# Designing a nanobody against the GGDEF domain of DgcF

The target was the GGDEF domain of the probable diguanylate cyclase DgcF from Escherichia coli: QHLTVMLLDIDYFKSINDNYGHECGDKVLSVFARHIQKIVGDKGLVARMGGEEFAVAVPSVNPVDGLLMAEKIRKGVELQPFTWQQKTLYLTVSIGVGSGRASYLTLTDDFNKLMVEADTCLYRSKKDGRNRTSTMRY

The starting nanobody, numbered sequentially along its chain: QLQLVESGGGLVQAGGSMRLSCAASGSITDSVLGWHRQAPGKQRELVAAILAGNTHYDDSVKGRFTISRDNTKNTVYLQMNSLKVEDTAVYYCARLVLGRGGAKTYWGQGTQVTVSS

Backbone model:
């Protein structure tokens, strides 16, 4: 059985709060969460990790399908302008992906391993210019 | 603090059916949910688990037990059919949650299922 874990971080979220206030930031988080949930559907779970970070876990997805789902989320955010008080805001997200074999018998350890992988890749996405999805080389 | 409360256990004849429920005090959409059981003198073992629409069953219960969830009621179910004396155990609801400190499992207090011959 395969499991894909994604960590997602809204690019420059502090600037949104600083420029438009926390009410705007809260609305951005709500819209973002709905966007992720719509794409993930019943194929996986979506968790808010705190602040502007989200996690997605999708079972039985091979590495290619996991990457395609992550890119669908990222492109959807990029192509969908956000409106606040008649102003248009353009948002992006950085994504890190971890994928591997998993078992329900060892699921806690499997999640933790893949989360570390996804976190490393998320860091790379941010370092490489944000608004991108990164995975580990084979 | 998310709490898990099991219900639906009791005494049933072999061959019978029973449905267990586990009500959570909050949303379960971000969680892996499962049922474990512990028979007298045995270790607690995984019976069934559900992650979104993906399910898993122990070989001993495949085809007889069905796990399901109702996110609007924050409840997970275990439908147990064709019960056997060997299914006698305390059944525990479990919730695995992701967090920045790692994944954590929360347990209910358990409900007794007794299958008589």
């Amino acid at each position: 059985q395969h499991l894909t874990v994604m960590l997602l971080d809204i690019d420059y979220f502090k600037s949104i709060n600083d420029n438009y206030g926390h009410e705007c930031g809260d609305k951005v988080l709500s819209v973002f969460a709905r966007h992720i949930q719509k794409i993930v559907g019943d194929k996986g779970l979506v968790a808010r990790m705190g602040g502007e970070e989200f996690a997605v876990a999708v079972p039985s997805v091979n590495p290619v399908d996991g990457l395609l789902m992550a890119e669908k989320i990222r492109k959807g955010v990029e192509l969908q302008p956000f409106t606040w008080q008649q102003k248009t805001l353009y948002l992006t997200v950085s994504i890190g992906v971890g994928s591997g074999r998993a078992s329900y018998l060892t699921l806690t350890d499997d999640f933790n391993k893949l989360m570390v992988e996804a976190d490393t890749c998320l860091y790379r996405s941010k370092k490489d210019g944000r608004n991108r999805t990164s995975t580990m080389r084979y | 603090q998310l709490q898990l409360v099991e219900s639906g256990g009791g005494l049933v004849q072999a061959g019978g059916s029973m449905r267990l429920s586990c009500a959570a005090s909050g949303s379960i959409t971000d969680s892996v949910l499962g049922w474990h059981r512990q028979a007298p003198g045995k270790q607690r073992e995984l019976v069934a688990a559900i992650l979104a629409g993906n399910t898993h069953y122990d070989d001993s219960v495949k085809g007889r037990f069905t796990i399901s969830r109702d996110n609007t009621k924050n409840t997970v179910y275990l439908q147990m059919n064709s019960l056997k004396v060997e299914d006698t155990a305390v059944y525990y609801c479990a919730r695995l949650v992701l967090g920045r400190g790692g994944a954590k499992t929360y347990w209910g207090q358990g409900t007794q299922v007794t299958v008589s011959s």

All structures and outcomes here were computed, and none was measured experimentally.

1. The first candidate changed the binder's L to S at position 33, L to F at 51 and H to N at 56. Predicted complex formation was about the same, so the starting design remained the baseline. F51, in CDR2, gave up target G44 but reached L3, A57 and F111. Binder N56 still lay against target Y104, and position 33 had no steady contact either way.

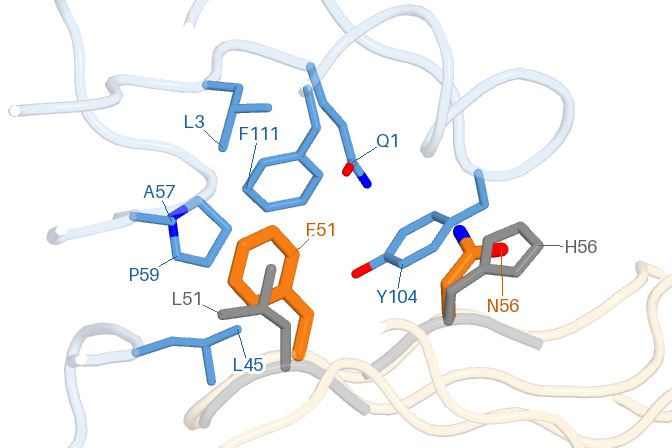
L to F at 51 and H to N at 56 near target A57, Y104 and F111, with old side chains gray, new ones orange and target residues blue. Only one of the repeated predictions is pictured each time, with dashes for its possible hydrogen bonds; the description keeps to bonds found in a majority of the models.

2. Carrying L to S at position 33, L to F at 51 and G to S at 53, the modelled complex appeared more stable, and this became the baseline. F51 made the same broader contacts, while S53 kept glycine's backbone hydrogen bond to target D42 and added side-chain bonding and packing there. The edge over candidate 1 could have come from adding S53 or keeping H56.

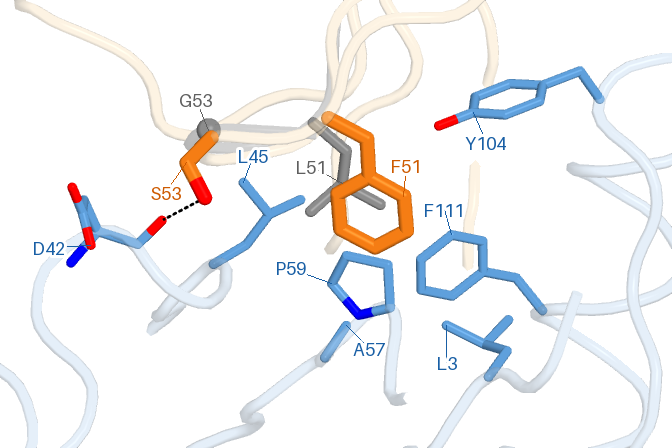
L to F at 51 and G to S at 53, with target D42, L45 and Y104.

3. With V to F at position 32, A to Y at 52 and L to W at 98, the binder was predicted to bind far less avidly. V32 had touched target L107 and F111, A52 target K43 and G44, and L98 target F111. No reliable pose emerged, so crowding by the larger rings was only a guess.

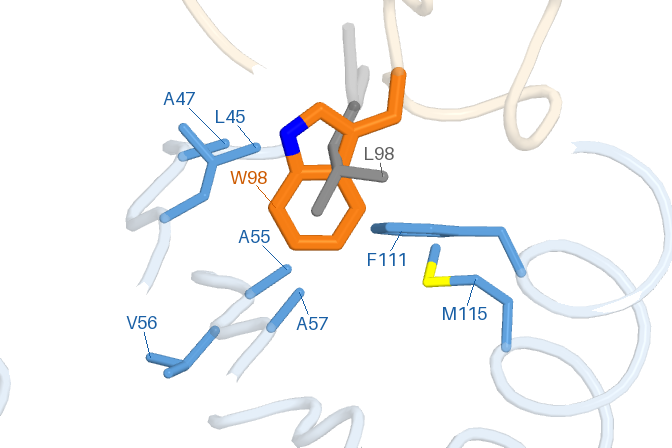
L to W at 98, with target L45, A55 and F111.

4. Changing D to G at position 30, S to F at 31 and H to Q at 56 brought a large loss in predicted complex formation. In CDR1, G30 lost aspartate's hydrogen bond to the target's V46 backbone, while F31 spread over a hydrophobic patch including target L45 and F111. Binder V32 lost F111 and framework L46 left target Y104 and L105, so new contacts may have displaced better ones.

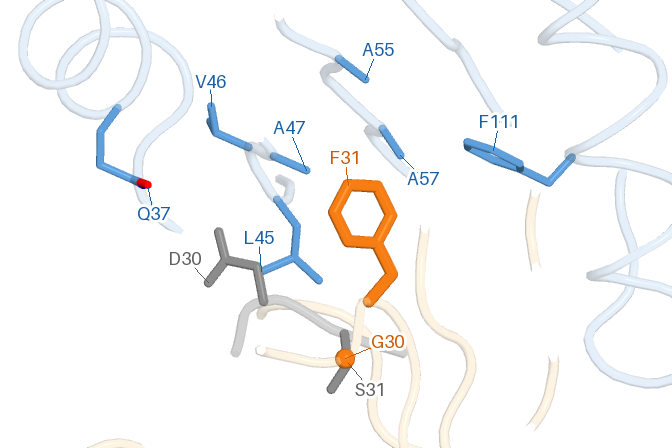
S to F at 31 and D to G at 30, with target L45, V46 and F111.

5. Carrying A to G at position 52, S to G at 53 and G to E at 99, the modelled complex appeared about as stable as the baseline, which stayed. The glycines shed packing along target D42 to G44 but preserved the backbone bond to D42. E99 only grazed target M49 and M115.

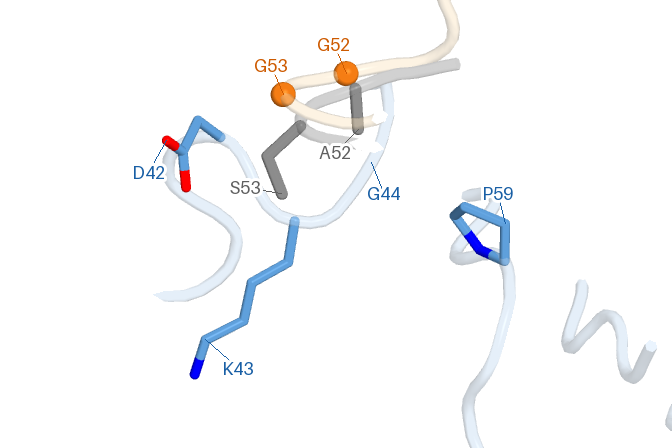
A to G at 52 and S to G at 53, with target D42, K43 and G44.

6. With T to S at position 29, A to G at 52 and N to E at 54, the binder was predicted to bind slightly more avidly and became the baseline. N54 had only brushed the target, whereas the longer E54 hydrogen-bonded to target Q1, S60 and Y104 and rested against P59. That plausibly helped, though it was not tested alone. S29 had no steady contact, and G52 packed less than alanine.

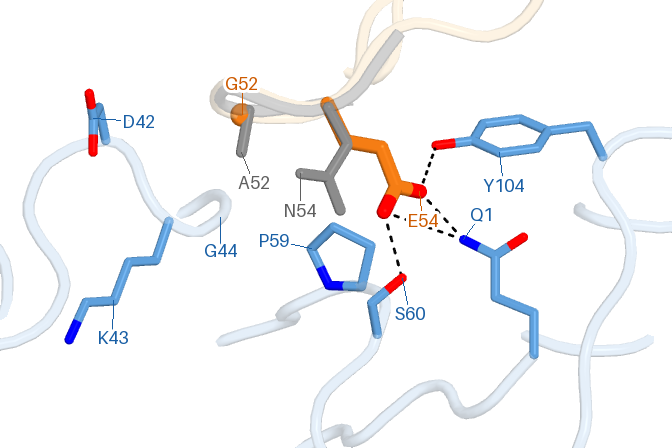
N to E at 54 and A to G at 52, with target Q1, G44, S60 and Y104.

7. Changing I to V at position 28, D to S at 30 and A to L at 103 caused a large loss in predicted complex formation. The pose shifted. S30 swapped packing on target L45 for a bond to the G44 backbone, and L103, in CDR3, traded a backbone bond to target N112 for contact with L107. Position 28 still made no steady contact.

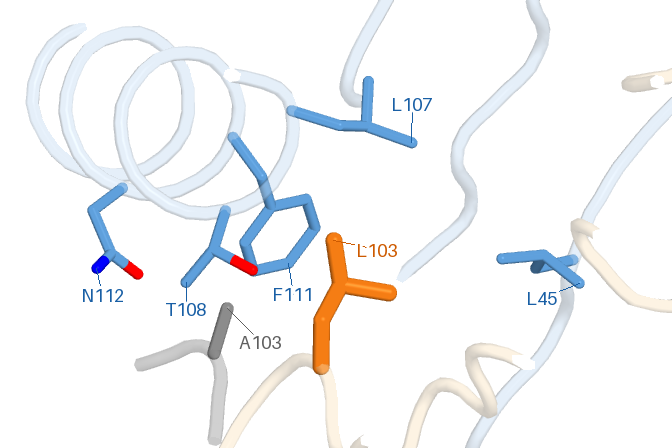
A to L at 103, with target L107, F111 and N112.

8. Carrying S to A at position 31, G to R at 101 and A to L at 103, the modelled complex appeared slightly more stable, and this became the baseline. In a shifted pose, A31 settled against target K43 and G44, L103 met target L107 and F111, and framework H36 hydrogen-bonded to target Y104. R101 found no steady partner. Since L103 was tolerated here, candidate 7's loss probably involved its CDR1 changes.

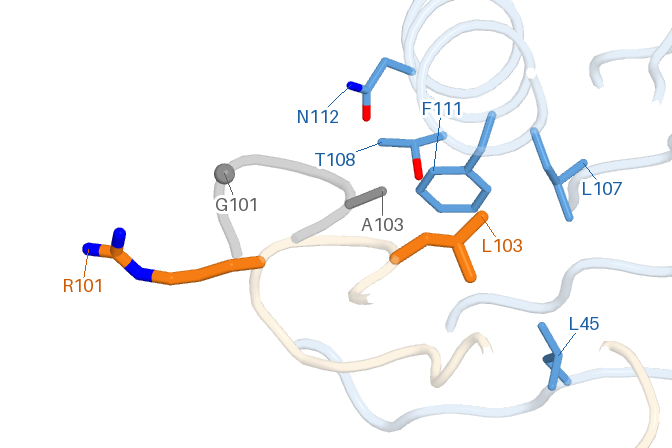
A to L at 103 and G to R at 101, with target L107, F111 and N112.

9. With A to E at position 49, S to V at 53 and L to Y at 98, the binder was predicted to bind far less avidly, in a different pose. A49 had sat against target Y104, but E49 bonded to target L107 and T108 instead. V53 lost target K43, while Y98 stayed on the hydrophobic patch. A charge at 49 may have fitted the old pose poorly.

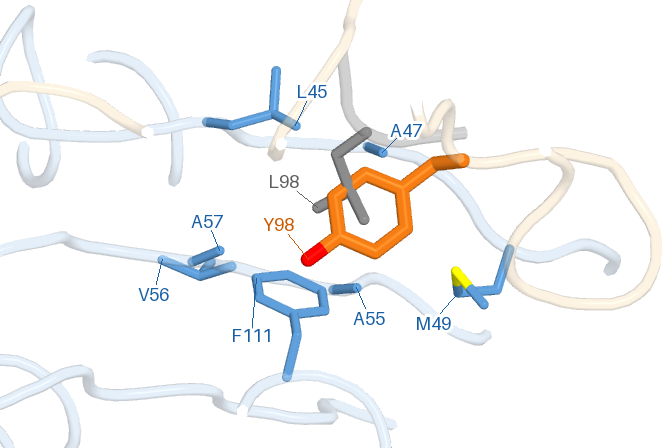
L to Y at 98, with target L45, M49 and F111.

10. Changing S to T at position 29, S to L at 33 and F to M at 51 sharply reduced predicted complex formation, leaving no dependable pose. S29 had bonded to the target's G44 backbone, and F51 had nestled among target P59, A102, S103, Y104 and L107. Flexible methionine may have been a poor substitute for the ring.

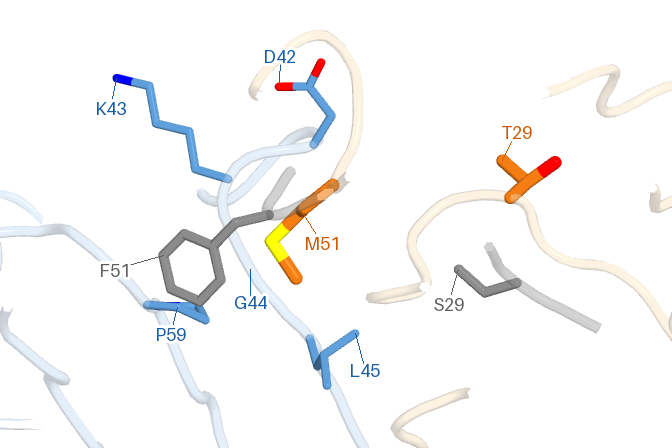
F to M at 51 and S to T at 29, with target G44 and P59 and the old binder overlaid on the new pose.

11. Carrying A to Y at position 31, S to Y at 33 and S to Y at 53, the modelled complex appeared far less stable than the baseline. Y31 and Y53 kept their predecessors' packing and added hydrogen bonds to target G41 and D42, respectively, while Y33 only skimmed target Y104. However, binder F51 lost Y104 and framework R69 lost its bond to target D42, which perhaps outweighed the gains.

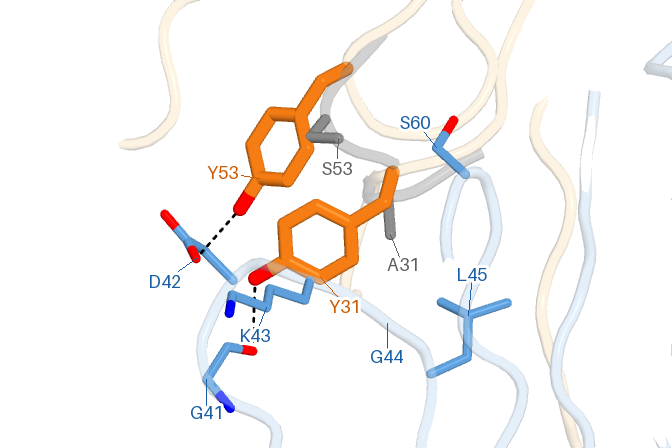
A to Y at 31 and S to Y at 53, with target G41, D42 and K43.

12. With F to T at position 51, G to D at 52 and L to W at 98, the binder was expected to bind far less avidly and could not be placed confidently. G52 had made only glancing contact, but F51 and L98 were both extensively packed, the latter on target L45, V46, A47, A55, V56 and F111. Disturbing both probably cost too much.

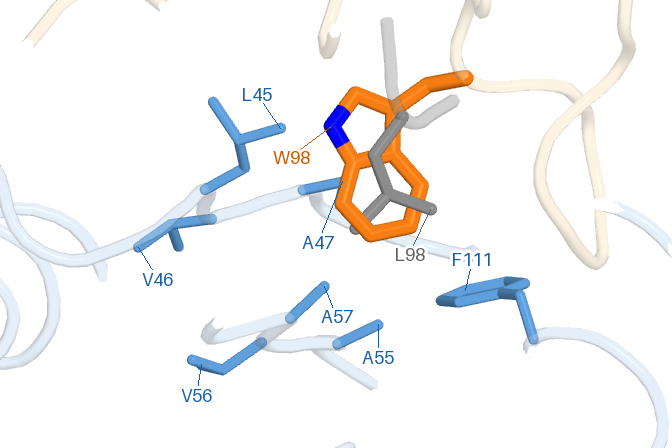
L to W at 98, with target L45, V56 and F111.

13. Changing G to Y at position 52, G to Q at 99 and G to M at 102 produced a large loss in predicted complex formation. The glycines had scarcely met the target. Y52 now covered target D42 to L45, M102 reached target N112, and Q99 had no steady contact. The pose shifted, costing binder A31 its packing and H36 its bond to target Y104, possibly to accommodate the bulk.

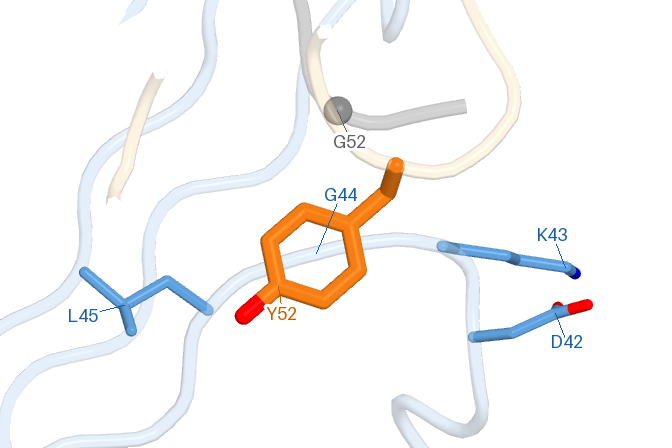
G to Y at 52, with target D42 to L45 and the old binder overlaid on the new pose.

14. Carrying S to L at position 33, F to I at 51 and S to G at 53, the modelled complex appeared far less stable, with no trustworthy pose. S33 had hardly touched the target, while S53 had leaned on target K43. Losing the F51 ring beside target P59 and Y104 was again a plausible cause.

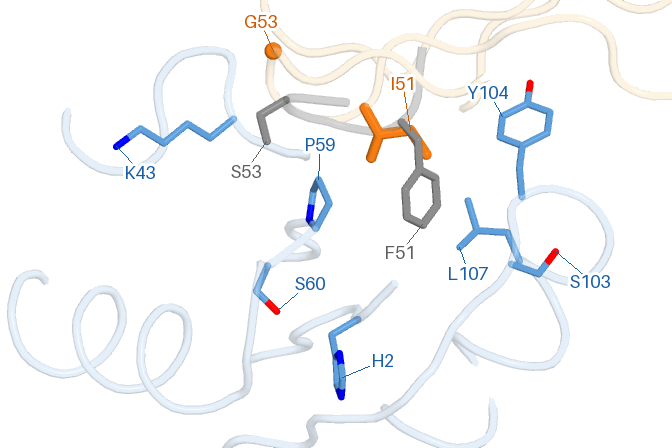
F to I at 51 and S to G at 53, with target K43, P59 and Y104.

15. With V to I at position 32, F to L at 51 and L to A at 103, the binder was predicted to bind far less avidly. As the pose shifted, I32 kept target L107 but lost P59 and Y104, and L51 reached only target G44 and P59. A103 regained its bond to target N112, apparently too little to offset the thinner packing.

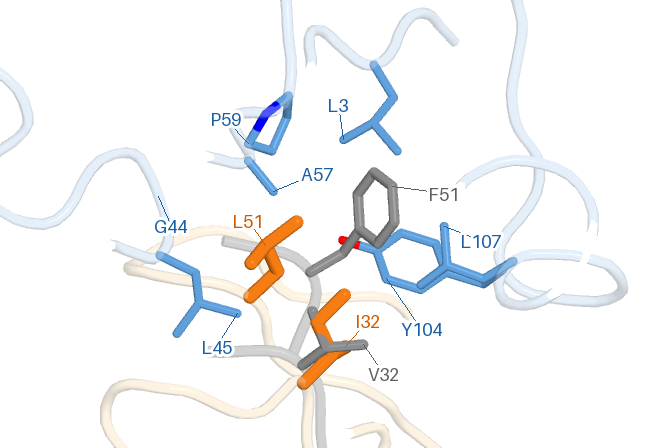
F to L at 51 and V to I at 32, with target P59, Y104 and L107 and the old binder overlaid on the new pose.

16. Changing A to Q at position 31, V to L at 32 and S to F at 33 greatly weakened predicted complex formation. A31 had fitted against target K43 and G44, and V32 against target P59, Y104 and L107. Larger side chains may have overfilled this stretch, but there was no reliable pose to check.

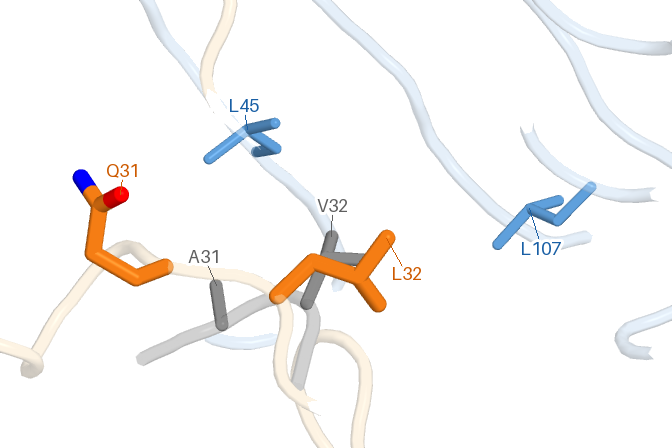
V to L at 32 and A to Q at 31, with target L45 and L107 and the old binder overlaid on the new pose.

The best design was candidate 8, which also carried the changes from candidates 2 and 6. Its interface was confidently modelled and predicted to be far better than the starting one: QLQLVESGGGLVQAGGSMRLSCAASGSISDAVSGWHRQAPGKQRELVAAIFGSETHYDDSVKGRFTISRDNTKNTVYLQMNSLKVEDTAVYYCARLVLGRRGLKTYWGQGTQVTVSS

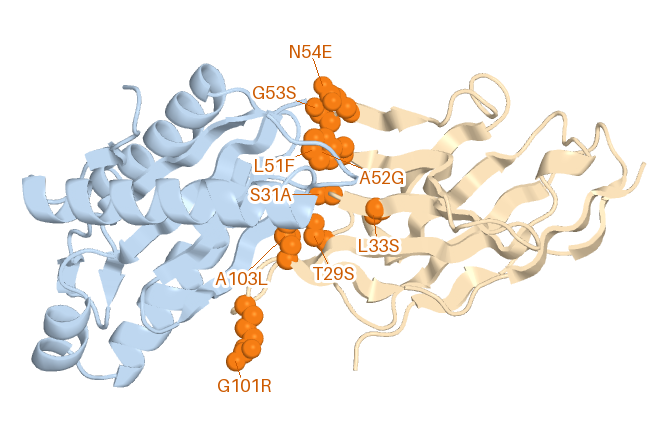
The final complex, with the target pale blue, the binder pale orange and side chains that differ from the start as orange spheres.

Against this target, the predictions favored hydrophobic cover on two neighboring surfaces. Around target P59, Y104 and L107, the binder supplied an aromatic F51, supported by aliphatic V32, L46, A49, L96 and L103. On the patch including target L45, A47, V56 and F111, it placed L98. Polar side chains added hydrogen bonds: binder S29 to target G44, H36 to target Y104, E54 to target S60 and R69 to target D42. Beside target K43, the predictions favored small residues at binder positions 31, 52 and 53.

They argued against replacing F51, putting an aromatic at 98, or adding bulk at 31, 32 or 52. Because the changes came in groups, these were recurring patterns rather than isolated effects. New contacts alone were a poor guide, since several candidates gained them, lost established ones and were predicted to bind far more weakly.